The target is a SnoaL-like domain protein from Mycolicibacterium.

Target sequence: MTTAEQARALIGSFAEALNRRDASALASLFTEDADFVDFRGHWLRGRPAIRDGHIRAFDGLLAAGTTTWRDVTVDDLGHGLLVCHGLWTIAAHEHPDGSHVPERQGVITFLIESTADGLRIRAGQNTEQT

Starting antibody Fv, with each chain numbered sequentially: VH: QVQLQQSRAELARPGASVKMSCKASGYTFTSKSIQWVKQRPGQALEWIGYIVIGDGYTKNNQKFKDKATLTADKSSSTAYMQLSSLTSDDSAVYYCARLYYGGSYWGQGTTLTVSS VL: DIVLTQSPAILSVTPGDSVSLSCRASQSVIDDLHWYQQRSHESPRLLITYTSYSASGIPSRFSGNGSGTDFTLNINSVETEDFGMYFCQQRYTEPYTFGGGTKLEIK

In silico complex, binder last:
Amino acid sequence: MTTAEQARALIGSFAEALNRRDASALASLFTEDADFVDFRGHWLRGRPAIRDGHIRAFDGLLAAGTTTWRDVTVDDLGHGLLVCHGLWTIAAHEHPDGSHVPERQGVITFLIESTADGLRIRAGQNTEQT
Amino acid sequence: QVQLQQSRAELARPGASVKMSCKASGYTFTSKSIQWVKQRPGQALEWIGYIVIGDGYTKNNQKFKDKATLTADKSSSTAYMQLSSLTSDDSAVYYCARLYYGGSYWGQGTTLTVSS
Amino acid sequence: DIVLTQSPAILSVTPGDSVSLSCRASQSVIDDLHWYQQRSHESPRLLITYTSYSASGIPSRFSGNGSGTDFTLNINSVETEDFGMYFCQQRYTEPYTFGGGTKLEIK
Repeated sequence: MTTAEQARALIGSFAEALNRRDASALASLFTEDADFVDFRGHWLRGRPAIRDGHIRAFDGLLAAGTTTWRDVTVDDLGHGLLVCHGLWTIAAHEHPDGSHVPERQGVITFLIESTADGLRIRAGQNTEQT
Repeated sequence: QVQLQQSRAELARPGASVKMSCKASGYTFTSKSIQWVKQRPGQALEWIGYIVIGDGYTKNNQKFKDKATLTADKSSSTAYMQLSSLTSDDSAVYYCARLYYGGSYWGQGTTLTVSS
Repeated sequence: DIVLTQSPAILSVTPGDSVSLSCRASQSVIDDLHWYQQRSHESPRLLITYTSYSASGIPSRFSGNGSGTDFTLNINSVETEDFGMYFCQQRYTEPYTFGGGTKLEIK
């Protein structure tokens, strides 16, 4: 697989972990010292905080729904670094209590780093489009 | 719908340990974290920690690190909290709760009385 | 730990009055602030999540606003079933913390 194909696979794994509500699997996609800023502006510093923050999200706004990518762009910067953008959609759905959630869309910027164990997310920033 | 059924009230002596349970039932397709909360009579709620039933991951309030041990049995969808080295300060109602967007499910509470 | 300070400690009102309850955080929690009601001898019930979003089944007379460190729960036209304790909670960072509560009681 090319480096770009590996980056797309990593970003695919990100959505798969969200859709399983698997915070441990999600956090394992990041470097130990990674940063993630969620769409509400929570700054999660380090892999443990990224895990804990997504447990909270899966207990809240991400409790239901299916995340898909409308598009994924990959820009290989060289030196083992890539900048990627994932354009996400969560289709309209219902929470367990029957409340309606309309379709949501947004963009995640990923900084991806080559490591001894393969590609990992070094930083991410999620912005929801209103 | 999710329901949380907690174990019966406990009476214990200082220095003992007790283990209480929280059984989850109903359909769910969301996170299986179970929160634990302490409330002494007439006082505010105090967060103890949570456990993710699916993989046993826990996060504890450091205040309760040596007091409360959270475990789970995935096959029965039951979370447990063991309180050790009991003192009168541990006399309280203990709630389990499951959070989700737009709501929360709370157990009925388990009352612990620690007396000599 | 993030300290949440609720005021007033006790609020005595007549049914039909409109009231506001305050919750102040010792540091920013952005919007990750939630309000619970607890009637005597009952488990807590979520009223408002993420500052201003009503929980499922909550009457429209309950509303919330604020951001950062300063948050308000509003109850328009208090009804007799509204008397009891009200707590705010932050889930921005562990340990999650609750405010000390406001008792809403009949005048």

All structures and effects on binding described here come from computer prediction, and none from experiment.

## Step 1: heavy S33R

Heavy Ser33, in CDR-H1, hydrogen bonds to target Asp59. What happens when a long, positive arginine faces that aspartate?

Result: The change is predicted to impair binding, and the antibody can no longer be placed reliably on the target. A salt bridge looks plausible, but serine is already within reach of Asp59, so arginine probably lacks room. The starting design remains the running best.

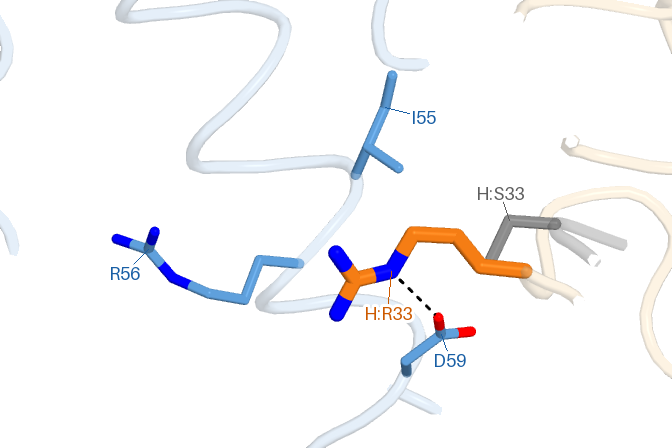
Heavy S33R near target Ile55, Arg56 and Asp59, with the old side chain gray, the new one orange and the target's residues blue. The close-ups each come from a single predicted structure, whose polar contacts are dashed; only those that persist from model to model count as bonds in the text.

## Step 2: light S56Y

Light Ser56, in CDR-L2, rests against target Asp97. How does an aromatic ring fare here?

Result: Predicted binding is essentially unchanged, and the change is not kept. Tyr56 touches the same aspartate, while heavy Lys32 comes near target Arg21, a like charge. The position seems to tolerate bulk without rewarding it.

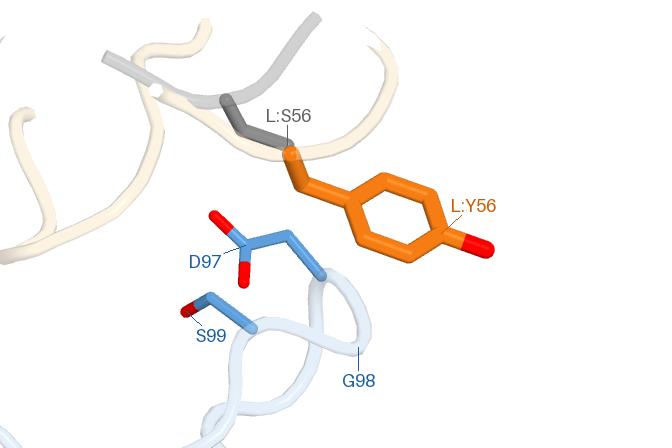
Light S56Y with target Asp97, Gly98 and Ser99.

## Step 3: heavy Y50V

Heavy Tyr50, in CDR-H2, lies against Ile55 on a target helix. What does a smaller hydrophobic side chain do to this contact?

Result: The modelled interface deteriorates, leaving no trustworthy arrangement of the partners, so Tyr50 stays. Valine is probably too short to cover Ile55 as the ring does.

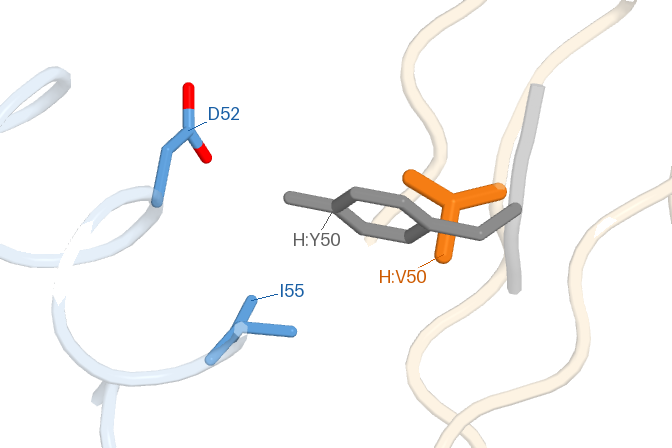
Heavy Y50V, laid onto the earlier design's pose, with target Asp52 and Ile55.

## Step 4: light R91K

Light Arg91, in CDR-L3, has a hydrogen bond with target Arg56 that involves the backbone. What follows from exchanging one positive residue for another?

Result: Lysine is predicted to diminish binding and is set aside. The binding geometry becomes uncertain, so no contacts explain the loss. Lysine may keep an awkward positive charge near Arg56 while giving up some support that arginine lends the loop.

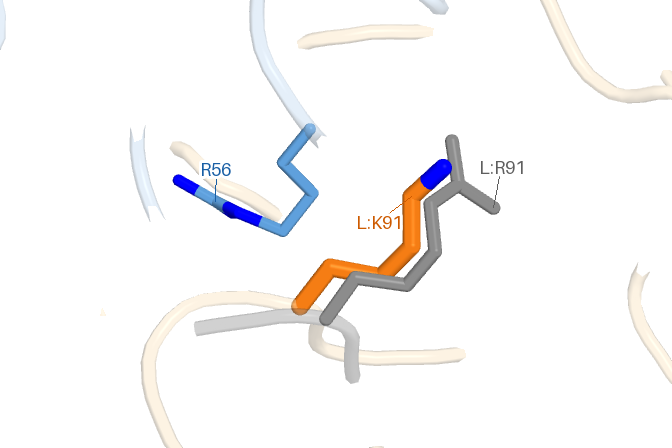
Light R91K with target Arg56.

## Step 5: heavy Y101D

Heavy Tyr101, in CDR-H3, forms a backbone-to-backbone hydrogen bond with target Asp59 and nestles against target Gly60, Leu61 and His95. How does aspartate do in its place?

Result: The change is predicted to impair binding, with no dependable pose, and is dropped. A short, charged side chain probably covers this partly nonpolar patch poorly, and it could also be repelled by Asp59.

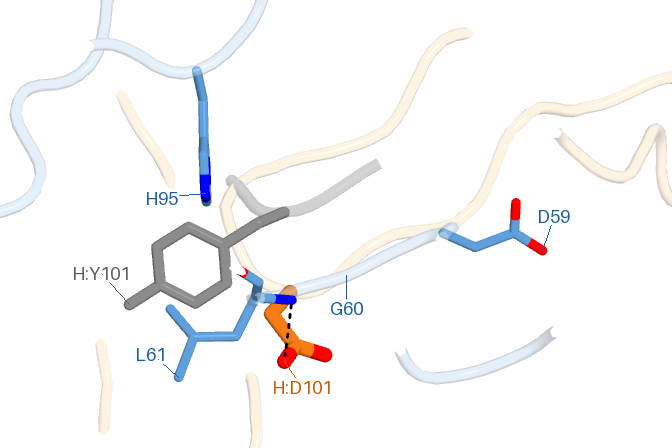
Heavy Y101D with target Asp59, Gly60, Leu61 and His95.

## Step 6: light Y50R

Light Tyr50, in CDR-L2, leans against target Arg40. What is the effect of putting an arginine here?

Result: The modelled interface deteriorates and the antibody's placement becomes doubtful, so the tyrosine is retained. The likely cause is that a neutral ring, well suited to lying along Arg40, gives way to a charge that repels it.

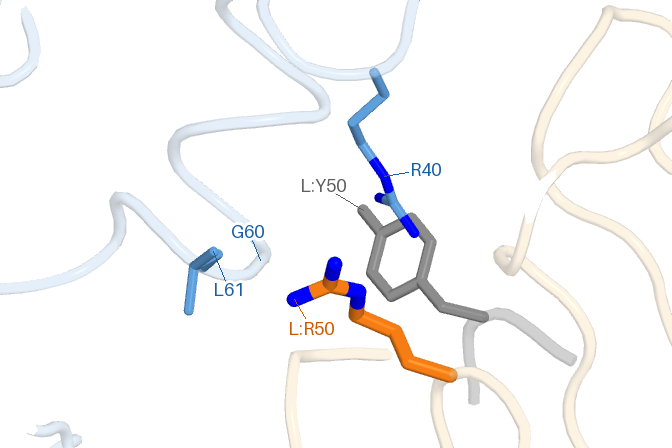
Light Y50R with target Arg40, Gly60 and Leu61.

## Step 7: heavy Y101I

Heavy Tyr101 again supplies the backbone bond to target Asp59 and the contacts with Gly60, Leu61 and His95. What does branched, nonpolar isoleucine make of this site?

Result: Predicted binding holds about level, and the running best keeps its tyrosine. Ile101 preserves all these contacts, although neighboring heavy Tyr100 loses its own backbone bond to Asp59. Set beside the aspartate, this suggests that hydrophobic bulk matters more than the ring or its hydroxyl.

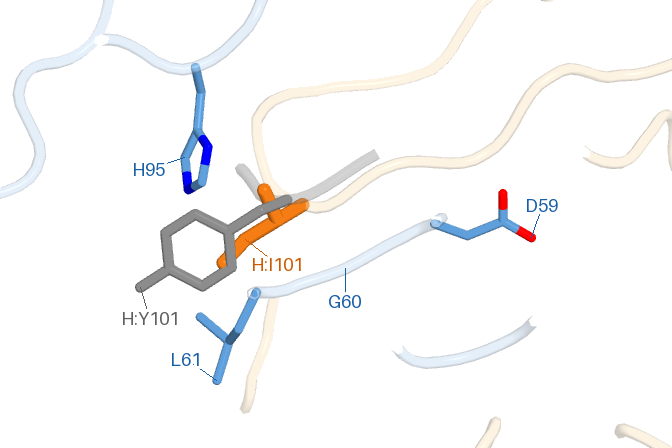
Heavy Y101I with target Asp59, Gly60, Leu61 and His95.

## Step 8: light E94P

Light Glu94, in CDR-L3, forms a salt bridge with target Arg56 but also sits close to negative target Asp52. What is the net effect of an uncharged, rigid proline?

Result: The modelled interface improves, and light E94P enters the running best. Pro94 only grazes Asp52, and light Asp32 takes up a salt bridge with Arg56. Light Ser56 loses contact with target Asp97, as does light Tyr96 with Arg56. The gain probably comes from removing a repulsion while Arg56 finds another partner, and proline may also steady the loop.

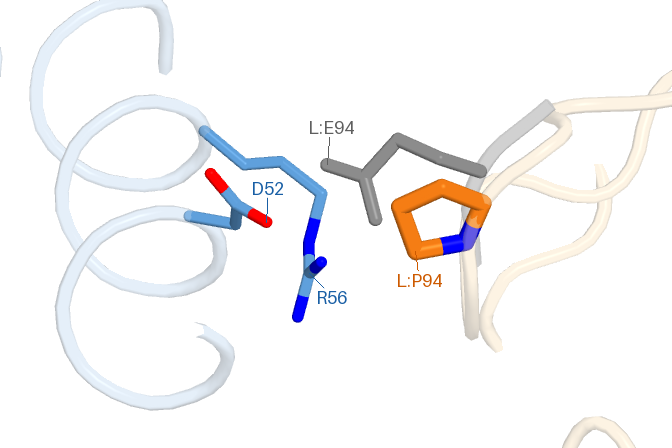
Light E94P with target Asp52 and Arg56.

## Step 9: heavy Y101N

The running best, now carrying light Pro94, still has heavy Tyr101, the residue seen against target Asp59, Gly60, Leu61 and His95. How does neutral, polar asparagine compare?

Result: Asparagine is predicted to diminish binding sharply, yields no credible pose and is discarded. Since it is uncharged, charge alone seems an unlikely explanation for this position's preferences. Tyrosine and isoleucine share a nonpolar surface that both aspartate and asparagine lack.

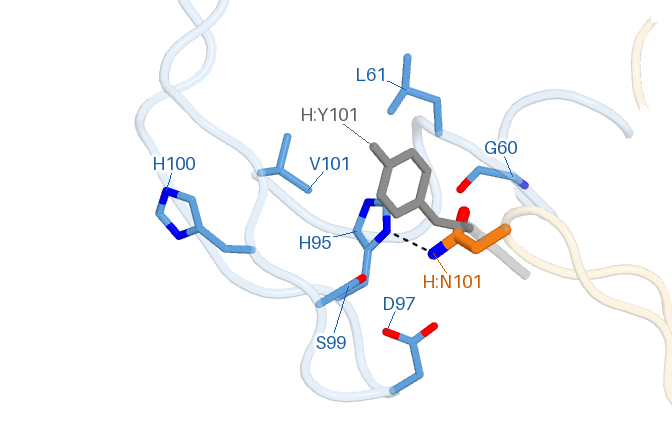
Heavy Y101N with target Gly60, Leu61, His95, Asp97, Ser99, His100 and Val101.

## Step 10: light R91D

Light Arg91 has its backbone-mediated hydrogen bond with target Arg56. What happens when its charge is reversed?

Result: The change is predicted to boost binding greatly, so light R91D joins E94P in the running best. Asp91 settles against Arg56, light Asp32 gains a salt bridge with target Arg40, and light Tyr50 reaches target Leu61. Asp91 shows no salt bridge of its own. The benefit may instead come from removing a bulky positive group near the target's arginines, a problem lysine would not have solved.

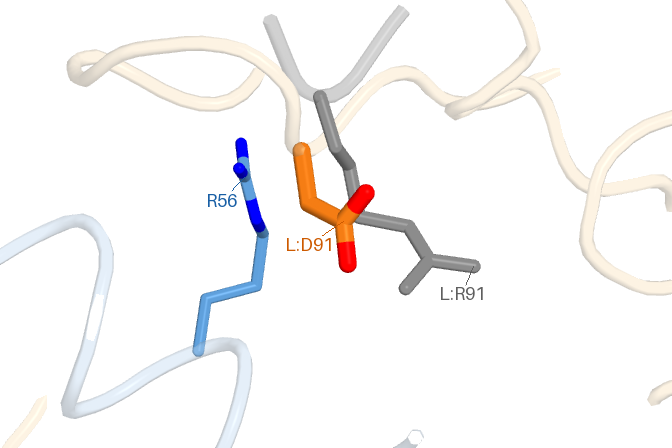
Light R91D with target Arg56.

## Step 11: heavy L99M

Heavy Leu99, in CDR-H3, only brushes target Asp59. What does the more flexible methionine do?

Result: The modelled interface is much the same, and leucine stays. Met99 makes glancing contact with both Arg56 and Asp59 of the target, apparently too faint to matter.

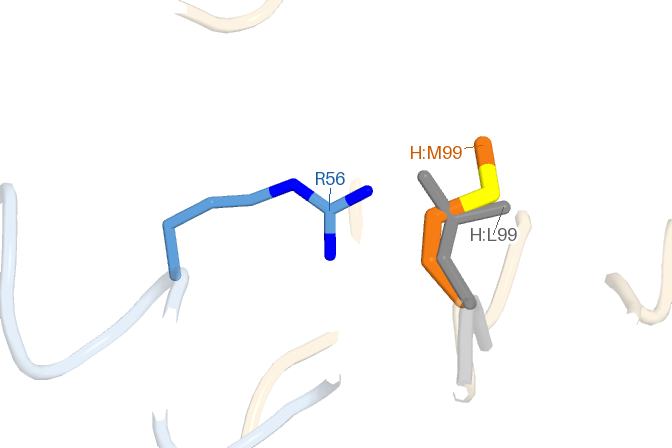
Heavy L99M with target Arg56.

## Step 12: heavy D55T

Heavy Asp55, in CDR-H2, hydrogen bonds to target Ser24 and forms a salt bridge with target Arg51, while lying near negative target Asp22. How does neutral threonine shift that balance?

Result: The modelled interface deteriorates severely, and the change is rejected. Thr55 keeps no lasting contact with the target, and a new hydrogen bond from light Asp32 to target His42 does not compensate. Unlike at light position 94, the lost interactions seem to outweigh the relieved repulsion.

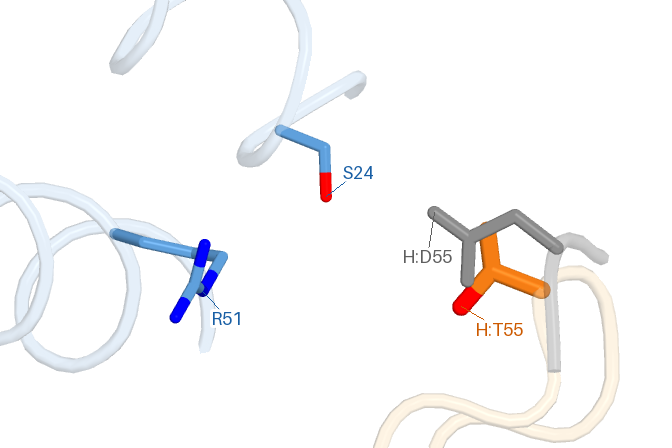
Heavy D55T with target Ser24 and Arg51.

## Step 13: heavy Y57R

Heavy Tyr57, in CDR-H2, lies across target Arg51 and Ile55 and hydrogen bonds to target Asp52. How does arginine fare among these mixed neighbors?

Result: Arginine is predicted to impair binding badly, with no clear placement of the antibody, so Tyr57 remains. Although arginine could pair with Asp52, it would bring positive charge toward Arg51 and remove the ring covering Ile55. Tyrosine probably suits all these neighbors at once.

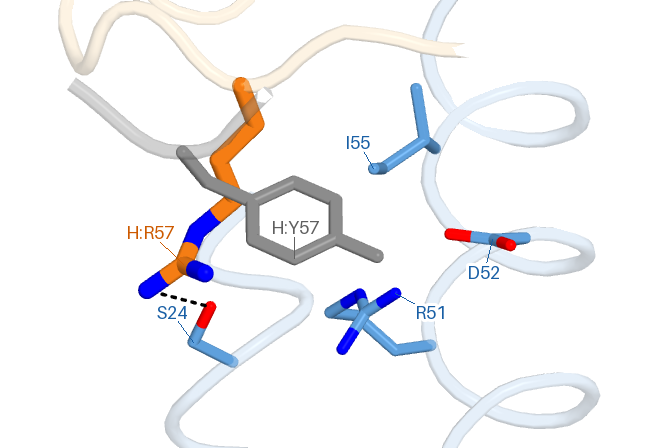
Heavy Y57R with target Ser24, Arg51, Asp52 and Ile55.

## Step 14: light Y92K

Light Tyr92, in CDR-L3, sits against His42 on a target strand. What comes of trading the ring for lysine?

Result: The trade is predicted to diminish binding and is not adopted. Lys92 finds no stable partner, although light Asp32 gains a hydrogen bond to His42. Losing the ring contact is the likely cost, perhaps compounded by positive charge near target Arg56.

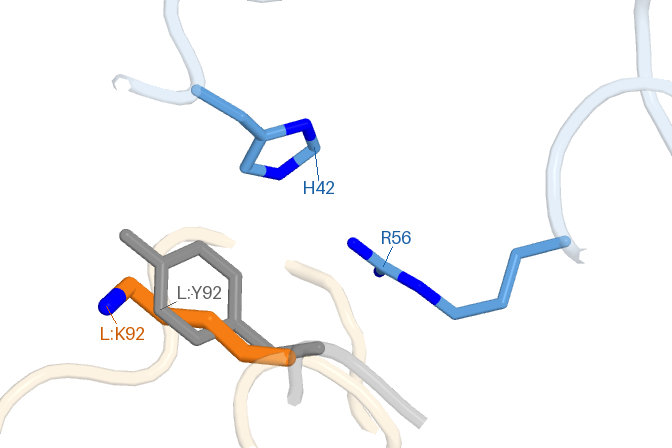
Light Y92K with target His42 and Arg56.

## Step 15: heavy S33K

Heavy Ser33 still hydrogen bonds to target Asp59. How does lysine, slimmer than arginine, perform in the current running best?

Result: The modelled interface deteriorates steeply, no convincing pose emerges, and serine is kept. Both long, positive replacements fare poorly, which points to crowding, repulsion from nearby target Arg56, or both.

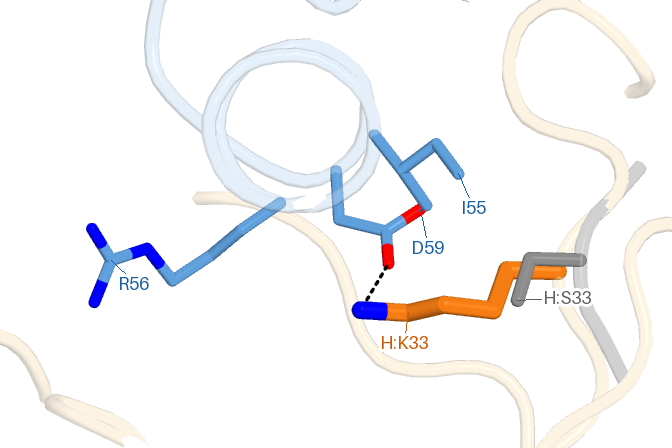
Heavy S33K with target Ile55, Arg56 and Asp59.

## Step 16: heavy T30K

Heavy Thr30, in CDR-H1, has no persistent contact with the target. What does a longer, charged side chain do from here?

Result: Predicted binding hardly moves, and the running best is unaltered. Lys30 does not engage the target either, so its charge probably faces solvent.

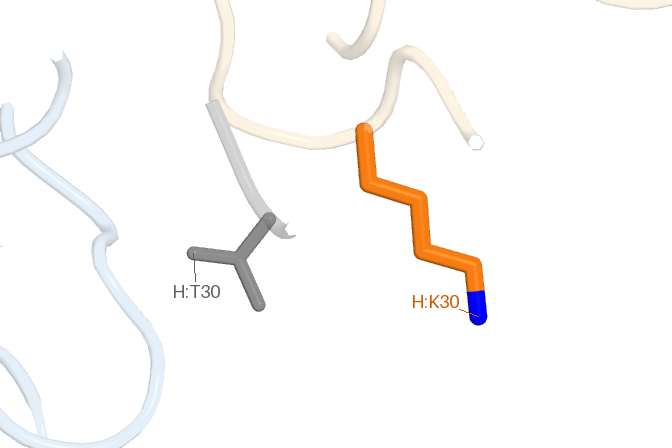
Heavy T30K, with the old binder laid onto the new pose and no target residue close enough to draw.

## Step 17: light T93D

Light Thr93, in CDR-L3, also lacks a steady partner on the target. What is the effect of aspartate at this position?

Result: The change is predicted to improve binding and is carried into the running best. Asp93 hydrogen bonds to target His42. Elsewhere, heavy Tyr57 gains packing against target Asp52, heavy Tyr101 reaches target Asp97, and light Tyr50 hydrogen bonds to the backbone of target Leu61. The new link to His42 probably helps seat the whole antibody more closely.

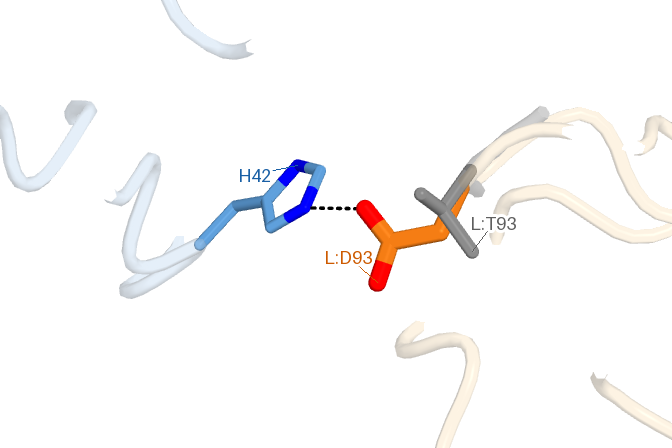
Light T93D with target His42.

## The best design

The best design overall carries light R91D, T93D and E94P, all in CDR-L3. It is predicted to bind far better than the starting design, and its interface is modelled with confidence.

Final sequence: VH: QVQLQQSRAELARPGASVKMSCKASGYTFTSKSIQWVKQRPGQALEWIGYIVIGDGYTKNNQKFKDKATLTADKSSSTAYMQLSSLTSDDSAVYYCARLYYGGSYWGQGTTLTVSS VL: DIVLTQSPAILSVTPGDSVSLSCRASQSVIDDLHWYQQRSHESPRLLITYTSYSASGIPSRFSGNGSGTDFTLNINSVETEDFGMYFCQQDYDPPYTFGGGTKLEIK

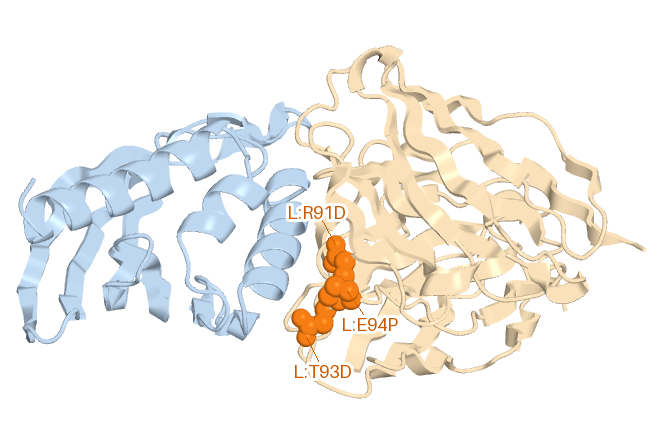
The whole final complex, with the target pale blue, the binder pale orange and the side chains that differ from the start as orange spheres.

## What this target wants from a binder

Facing target Arg40, His42 and Arg56, the predictions favor an acidic and aromatic light chain. Light Asp31 and Asp32 pair with Arg40, Asp91 lies against Arg56, and Tyr92 and Asp93 share His42. Light Tyr50 covers target Leu61. Acidity has to be placed with care, since beside target Asp52 uncharged light Pro94 is preferred to glutamate.

On the heavy chain, the predictions favor tyrosines at 50 and 57 over target Ile55, with their hydroxyls available to target Asp52, which also pairs with heavy Lys59. They favor small, polar Ser33 beside target Asp59, and Asp55 near target Ser24 and Arg51. Position 101 appears to need hydrophobic bulk, tyrosine or isoleucine, against target Gly60, Leu61 and His95.

The changes to avoid, according to the predictions, are positive side chains at heavy 33 and 57 or light 50, 91 and 92, shrinking heavy Tyr50 to valine, neutralizing heavy Asp55 with threonine, and short polar residues at heavy 101. Heavy 30, heavy 99 and light 56 each accept the one substitution tried, with no predicted gain.